Designing a minibinder against a Paenibacillus FeS cluster biogenesis domain-containing protein

Target sequence: MSVSIEVTPGAEEALRRKLDGPSGEAGYIKLIYDTDGCGCAVNGVPALWLVRERGSCDEELPNNASLPMLIDRHQTVFYEERMKLDSGAIAGSFVLSSPQQIYSTHVICSDRRTASEAFLEEE

Starting binder sequence: GPEDTPEIRREFREYFREEPPEELFELFERLGSIEAFYDYFEREGNLRLFNLIWRKFLRWRAQ

In silico complex, binder last:
């Protein structure tokens, strides 16, 4: 059972703009289910992370836009098989849904391609 | 609610060890039964997620 995502033209344009942003590096758009902020294992927040490299548990997230999208194979349990990513009400935000539910109306895409290097810098 | 026999509980534990995130496995182990796991999702207001996981488990089980 695999998952896939339909990316609307507006969401595609926004994501490609972020990929081409100041970091300028090639990368991936990773869909994650972030439980760090909720304090429980079952109520997470969907998010998009720009990452430099594919992790060992990351699988291709099939999509109609030929975007370099990833998902952790262990996190597919959080989503229905067919998803949709649309541009959100506020610039830089997105709506993630399936035919069965809306997962979030304010998904944020964070550029993590440079954040790891910041943590590795010597003090 | 979902069927919670010793056989199904053992299979569900095996599924969680190999497929869902470690955090869900640890939660299931702490609660000790499928009924308690279901009740936790219900109290947390995310029974839709439990039902999605359950459907995926049943497909895994049927293979």
């Amino acid at each position: 059972m695999s998952v896939s995502i339909e990316v609307t033209p507006g969401a595609e344009e926004a994501l490609r703009r972020k990929l081409d942003g100041p970091s300028g590096e090639a990368g991936y758009i990773k869909l994650i289910y972030d439980t760090d902020g909720c304090g429980c294992a079952v109520n997470g927040v969907p998010a998009l992370w720009l990452v430099r490299e594919r992790g060992s548990c990351d699988e291709e997230l099939p999509n109609n836009a030929s975007l370099p999208m990833l998902i952790d194979r262990h996190q597919t349990v959080f989503y229905e098989e067919r998803m949709k990513l649309d541009s959100g009400a506020i610039a830089g935000s997105f709506v993630l849904s399936s035919p069965q539910q809306i997962y979030s109306t304010h998904v944020i895409c964070s550029d993590r391609r440079t954040a790891s290097e910041a943590f590795l810098e010597e003090e | 609610g979902p069927e919670d026999t010793p056989e199904i509980r053992r299979e569900f534990r095996e599924y969680f060890r190999e497929e869902p995130p470690e955090e869900l496995f640890e939660l299931f182990e702490r609660l000790g039964s499928i009924e308690a796991f279901y009740d936790y999702f219900e109290r947390e207001g995310n029974l839709r997620l439990f039902n999605l996981i359950w459907r995926k488990f049943l497909r895994w089980r049927a293979q």

Every structure and binding effect described here is a computer prediction rather than a measurement.

Step 1. What happens when the binder's first helix takes the swap Glu11 to Asp? Prediction: The change is advantageous. Neither residue keeps a steady contact with the target, though the backbone of binder Glu19 gains a hydrogen bond to target His74. Any benefit of the shorter side chain seems indirect. The Asp11 design becomes the current lead.

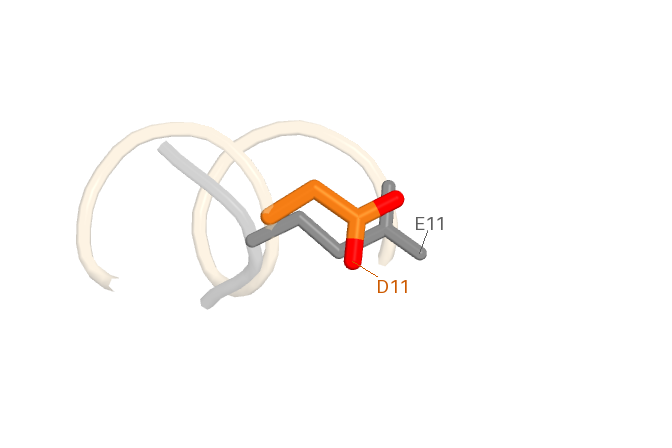
Binder Glu11 to Asp, with the old side chain gray and the new one orange; target residues, blue in the close-ups, are too distant to appear here. Dashes in these pictures mark polar contacts in a single prediction; the text goes by what most predictions agree on, which may be fewer bonds.

Step 2. How does Glu19 to Thr, later in the same helix, compare? Prediction: It strongly destabilizes the complex and is dropped. Glu19 bonds to target His74 through its backbone, while the variant cannot be placed reliably on the target. Threonine branches close to the backbone and may disturb its local shape.

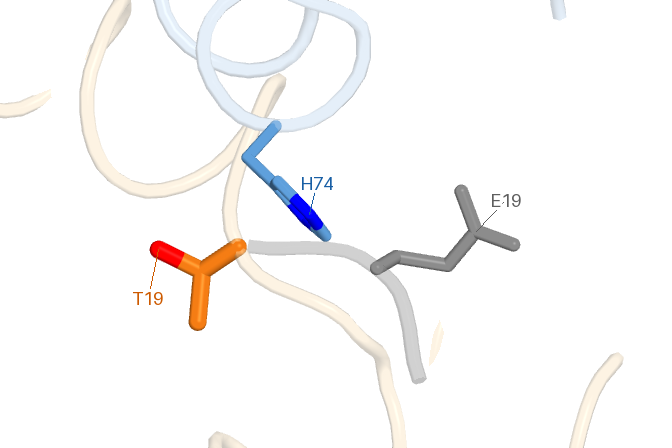
Binder Glu19 to Thr, overlaid on the earlier pose beside target His74.

Step 3. What does Lys56 to Arg do in the binder's fourth helix? Prediction: The swap is highly damaging, so lysine stays. Lys56 hydrogen-bonds to the backbone of target Thr76 and Tyr79 and rests against Val77. With arginine, no dependable binding arrangement emerges. The charge is the same, so the broader tip may fit these backbone groups poorly.

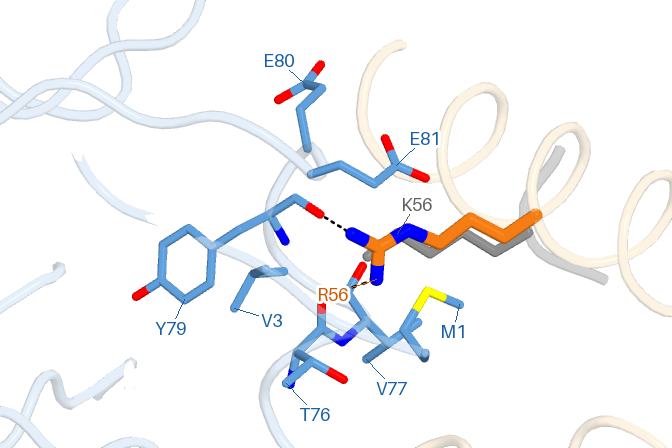
Binder Lys56 to Arg, with target Thr76, Val77, Tyr79 and Glu81.

Step 4. And Leu49 to Arg, also in the fourth helix? Prediction: The complex is greatly destabilized, and leucine is retained. Leu49 lies against target Val42 and Phe78, whereas the variant's placement is uncertain. Burying a charge between those nonpolar side chains is probably costly.

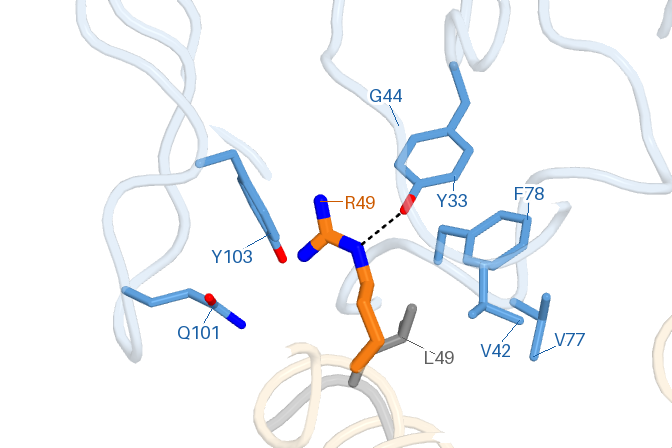
Binder Leu49 to Arg, among target residues including Tyr33, Val42 and Phe78.

Step 5. How does the binder fare with Glu44 to Phe in its third helix? Prediction: This is very damaging and is set aside. Glu44 touches target Val42 and makes a backbone hydrogen bond to target Asn43. The variant finds no convincing position, perhaps because a rigid ring cannot adapt to this target loop.

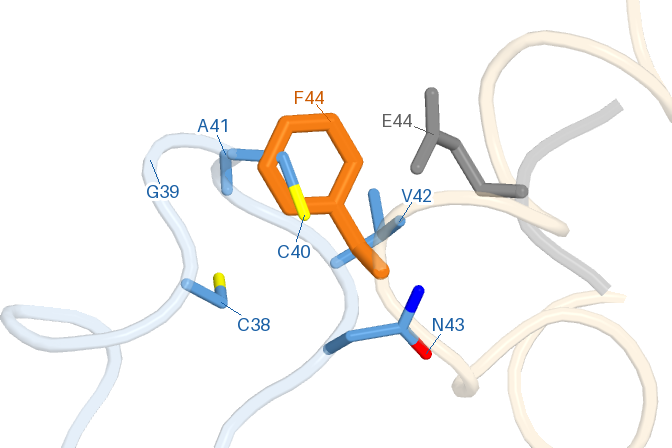
Binder Glu44 to Phe, overlaid on the earlier pose near target Cys40, Val42 and Asn43.

Step 6. What follows from Tyr40 to Gln in that same helix? Prediction: It destabilizes the complex, so the current lead stands. Tyr40 presses against target Val42, but glutamine only grazes Val42 and Cys40. Binder Glu44 gains contact with Cys40, while binder Leu49 loses Val42. The aromatic ring likely helps enclose that valine better than a polar amide can.

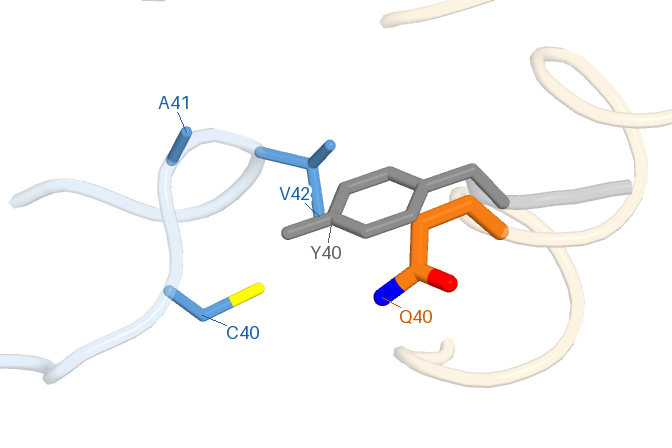
Binder Tyr40 to Gln, with target Cys40, Ala41 and Val42.

Step 7. What about Glu44 to Trp in the binder's third helix? Prediction: Strong destabilization results, and the swap is discarded. Where glutamate meets target Val42 and Asn43, tryptophan leaves no trustworthy interface to inspect. As with phenylalanine, aromatic bulk may be the obstacle.

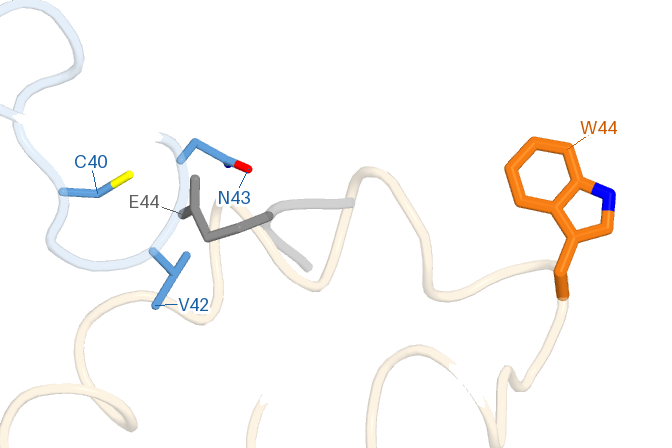
Binder Glu44 to Trp, overlaid on the earlier pose near target Cys40, Val42 and Asn43.

Step 8. What is the effect of Phe41 to Tyr, which adds a hydroxyl in the third helix? Prediction: It is severely damaging, and Phe41 remains. The original ring sits against target Val42, but the variant has no well-defined bound position. The hydroxyl may land in nonpolar surroundings without a hydrogen-bond partner.

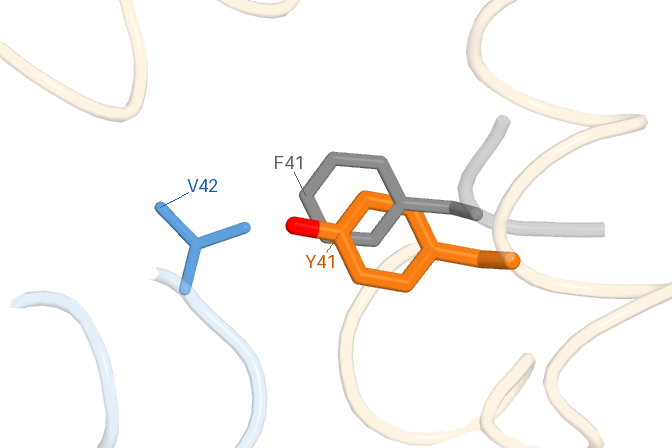
Binder Phe41 to Tyr, beside target Val42.

Step 9. How does Pro20 to Ala play out in the loop after the binder's first helix? Prediction: It greatly stabilizes the complex and joins the current lead. Proline's contact with target Val77 gives way to a hydrogen bond from the Ala20 backbone to target His74. Binder Glu18 replaces Glu19 as another backbone partner of His74, and binder Lys56 gains a salt bridge to target Glu81. Removing the proline ring frees a backbone NH and plausibly lets the loop settle against the target.

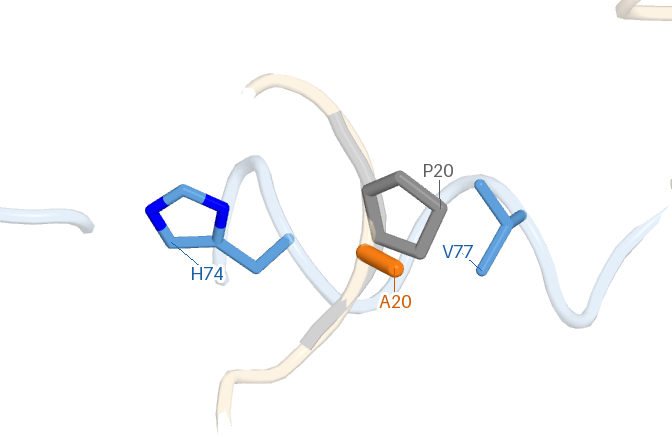
Binder Pro20 to Ala, with target His74 and Val77.

Step 10. What comes of Asn46 to Tyr, in the loop between the binder's third and fourth helices? Prediction: The swap is highly damaging and is left behind. Asn46 hydrogen-bonds to target Asn43 and the backbone of Val42. Tyrosine touches both but keeps only the Asn43 bond. Binder Glu44 also loses its bond to Asn43, and binder Leu49 its contact with Val42, suggesting that the ring displaces its neighbors.

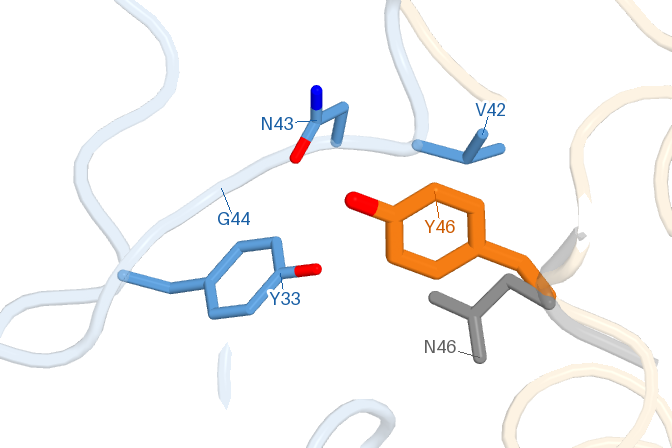
Binder Asn46 to Tyr, with target Tyr33, Val42, Asn43 and Gly44.

Step 11. What if the third helix takes Glu44 to Met? Prediction: The swap is advantageous and is carried forward. Methionine preserves the contact with target Val42 and the backbone bond to Asn43, and also reaches target Cys40. Binder Glu23 now meets target Ala41. A flexible, unbranched, nonpolar chain seems to suit this loop better than a charge or an aromatic ring.

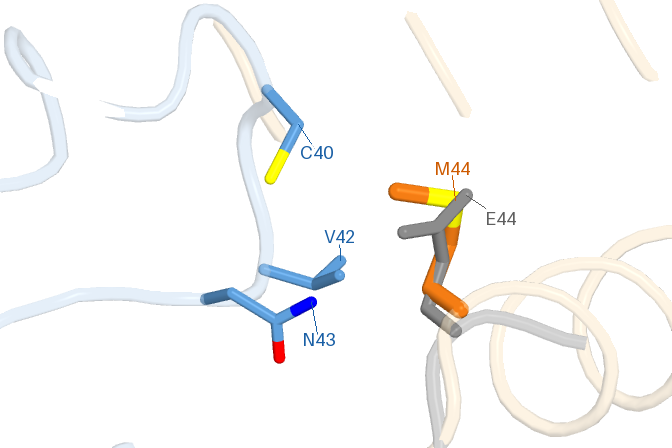
Binder Glu44 to Met, with target Cys40, Val42 and Asn43.

Step 12. How does Pro21 to His, in the loop before the binder's second helix, turn out? Prediction: It sharply destabilizes the complex, so proline is kept. Pro21 nestles against target His74 and Phe78. Histidine touches target Gln75 and Phe78 and bonds to His74 backbone to backbone. However, binder Lys56 and Arg55 lose their salt bridges to target Glu81, and binder Glu23 leaves target Ala41. These losses apparently outweigh the new bond.

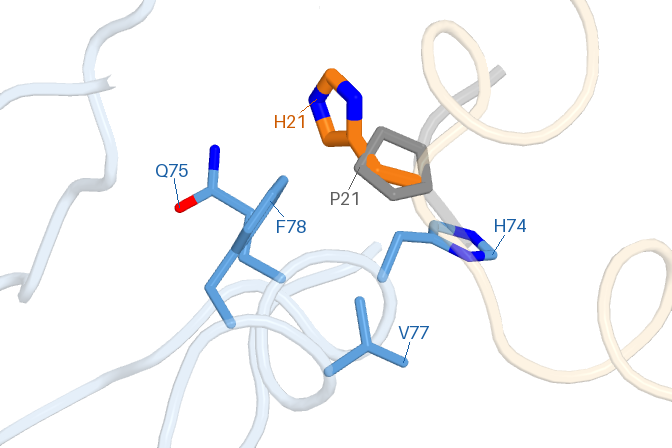
Binder Pro21 to His, with target His74, Gln75, Val77 and Phe78.

Step 13. What does Leu24 to Asn bring to the binder's second helix? Prediction: It is very damaging, leaving the current lead unchanged. Leucine covers target Ala41 and Phe78, while the variant cannot be positioned with any certainty. A shorter, polar side chain is probably a poor match for this hydrophobic patch.

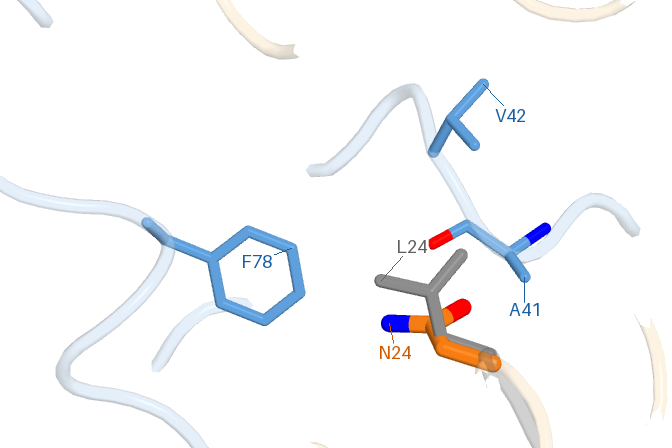
Binder Leu24 to Asn, overlaid on the earlier pose near target Ala41, Val42 and Phe78.

Step 14. And Ile53 to His in the binder's fourth helix? Prediction: The complex is strongly destabilized, and isoleucine stays. Ile53 only brushes target Val77, yet histidine yields no reliable bound structure. So slight a contact does not explain the result; isoleucine may support the binder's own fold.

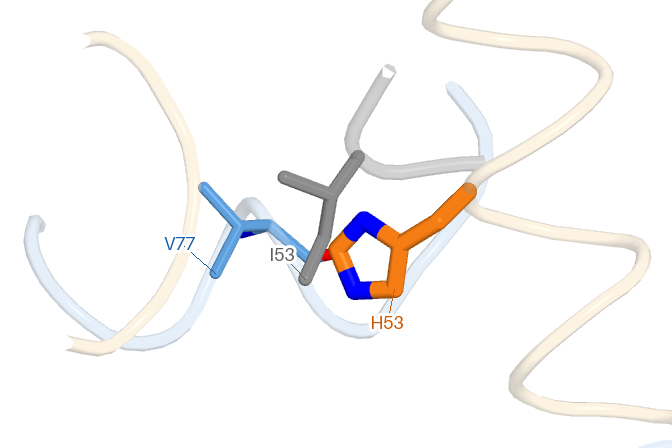
Binder Ile53 to His, beside target Val77.

Step 15. How does the current lead respond to Glu19 to Asn in its first helix? Prediction: The swap is tolerated, with essentially no change, and is not adopted. Both residues merely skim target Arg73, His74 and Val77. With Ala20 present, the negative charge here appears dispensable.

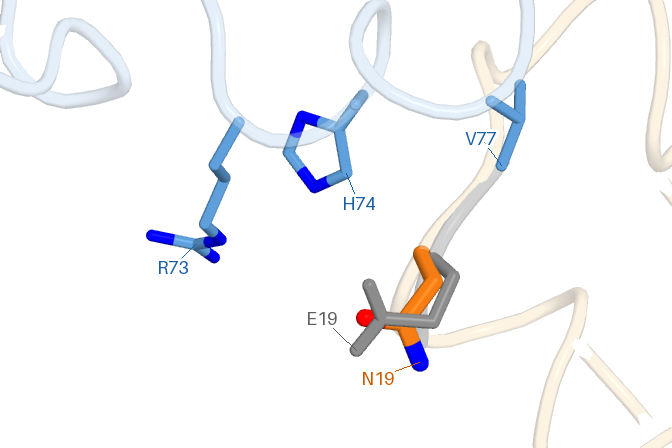
Binder Glu19 to Asn, with target Arg73, His74 and Val77.

Step 16. What about Glu19 to Asp at the same spot? Prediction: This is damaging, so glutamate remains. Aspartate makes the same faint contacts with target Arg73, His74 and Val77 as glutamate and asparagine, which leaves the difference unexplained.

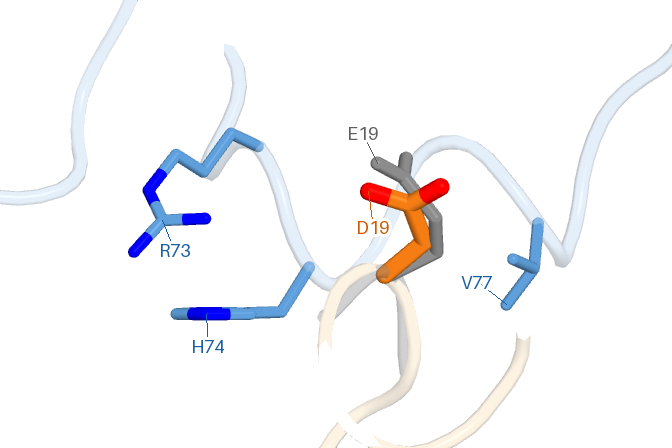
Binder Glu19 to Asp, with target Arg73, His74 and Val77.

Step 17. What happens with Leu52 to Ile in the binder's fourth helix? Prediction: It greatly destabilizes the complex and is not kept. Leucine spans target Phe78, Tyr79 and Glu80, but isoleucine misses Phe78. Binder Met44 loses target Cys40, and binder Arg55 its salt bridge to target Glu81. New contacts from binder Arg48, Leu49 and Ile53 to target Ile102, Tyr33 and Val77, respectively, do not compensate. Branching nearer the backbone may shift how the helix sits.

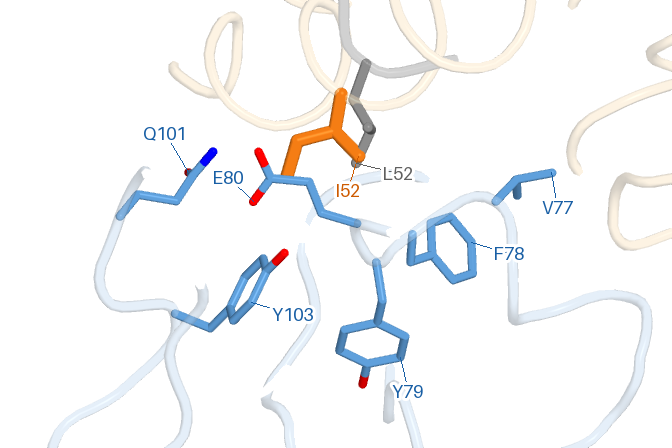
Binder Leu52 to Ile, among target residues including Phe78, Tyr79 and Glu80.

The best design combines Glu11 to Asp, Pro20 to Ala and Glu44 to Met. It is predicted to form a much more stable complex than the starting binder, with a confidently modelled interface.

Final binder sequence: GPEDTPEIRRDFREYFREEAPEELFELFERLGSIEAFYDYFERMGNLRLFNLIWRKFLRWRAQ

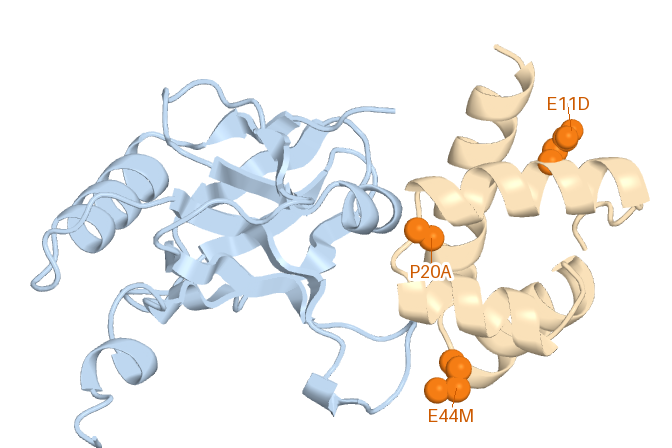
The whole final complex, with the target pale blue, the binder pale orange and side chains that differ from the start as orange spheres.

Against this target, the predictions favor closely fitted nonpolar cover for Val42 and Phe78. Binder Tyr40, Phe41, Met44 and Leu49 surround the valine, while Pro21, Leu24, Leu49 and Leu52 meet the phenylalanine. At binder position 44, flexible methionine is preferred, extending the cover to target Cys40.

Around this core, the predictions favor precise polar contacts: a compact Asn46 for the target's Val42 backbone and Asn43, Lys56 for the backbone of target Thr76 and Tyr79, and positive charges at binder positions 55 and 56 for target Glu81. Alanine at binder position 20 allows backbone bonding to target His74, and Asp11 is favored without steadily touching the target.

They disfavor the polar or charged replacements tried at binder positions 24, 40, 49 and 53, aromatic rings at 44 and 46, histidine at 21, and threonine or aspartate at 19. Even conservative swaps call for care, since Phe41 to Tyr, Leu52 to Ile and Lys56 to Arg are all predicted to be highly damaging.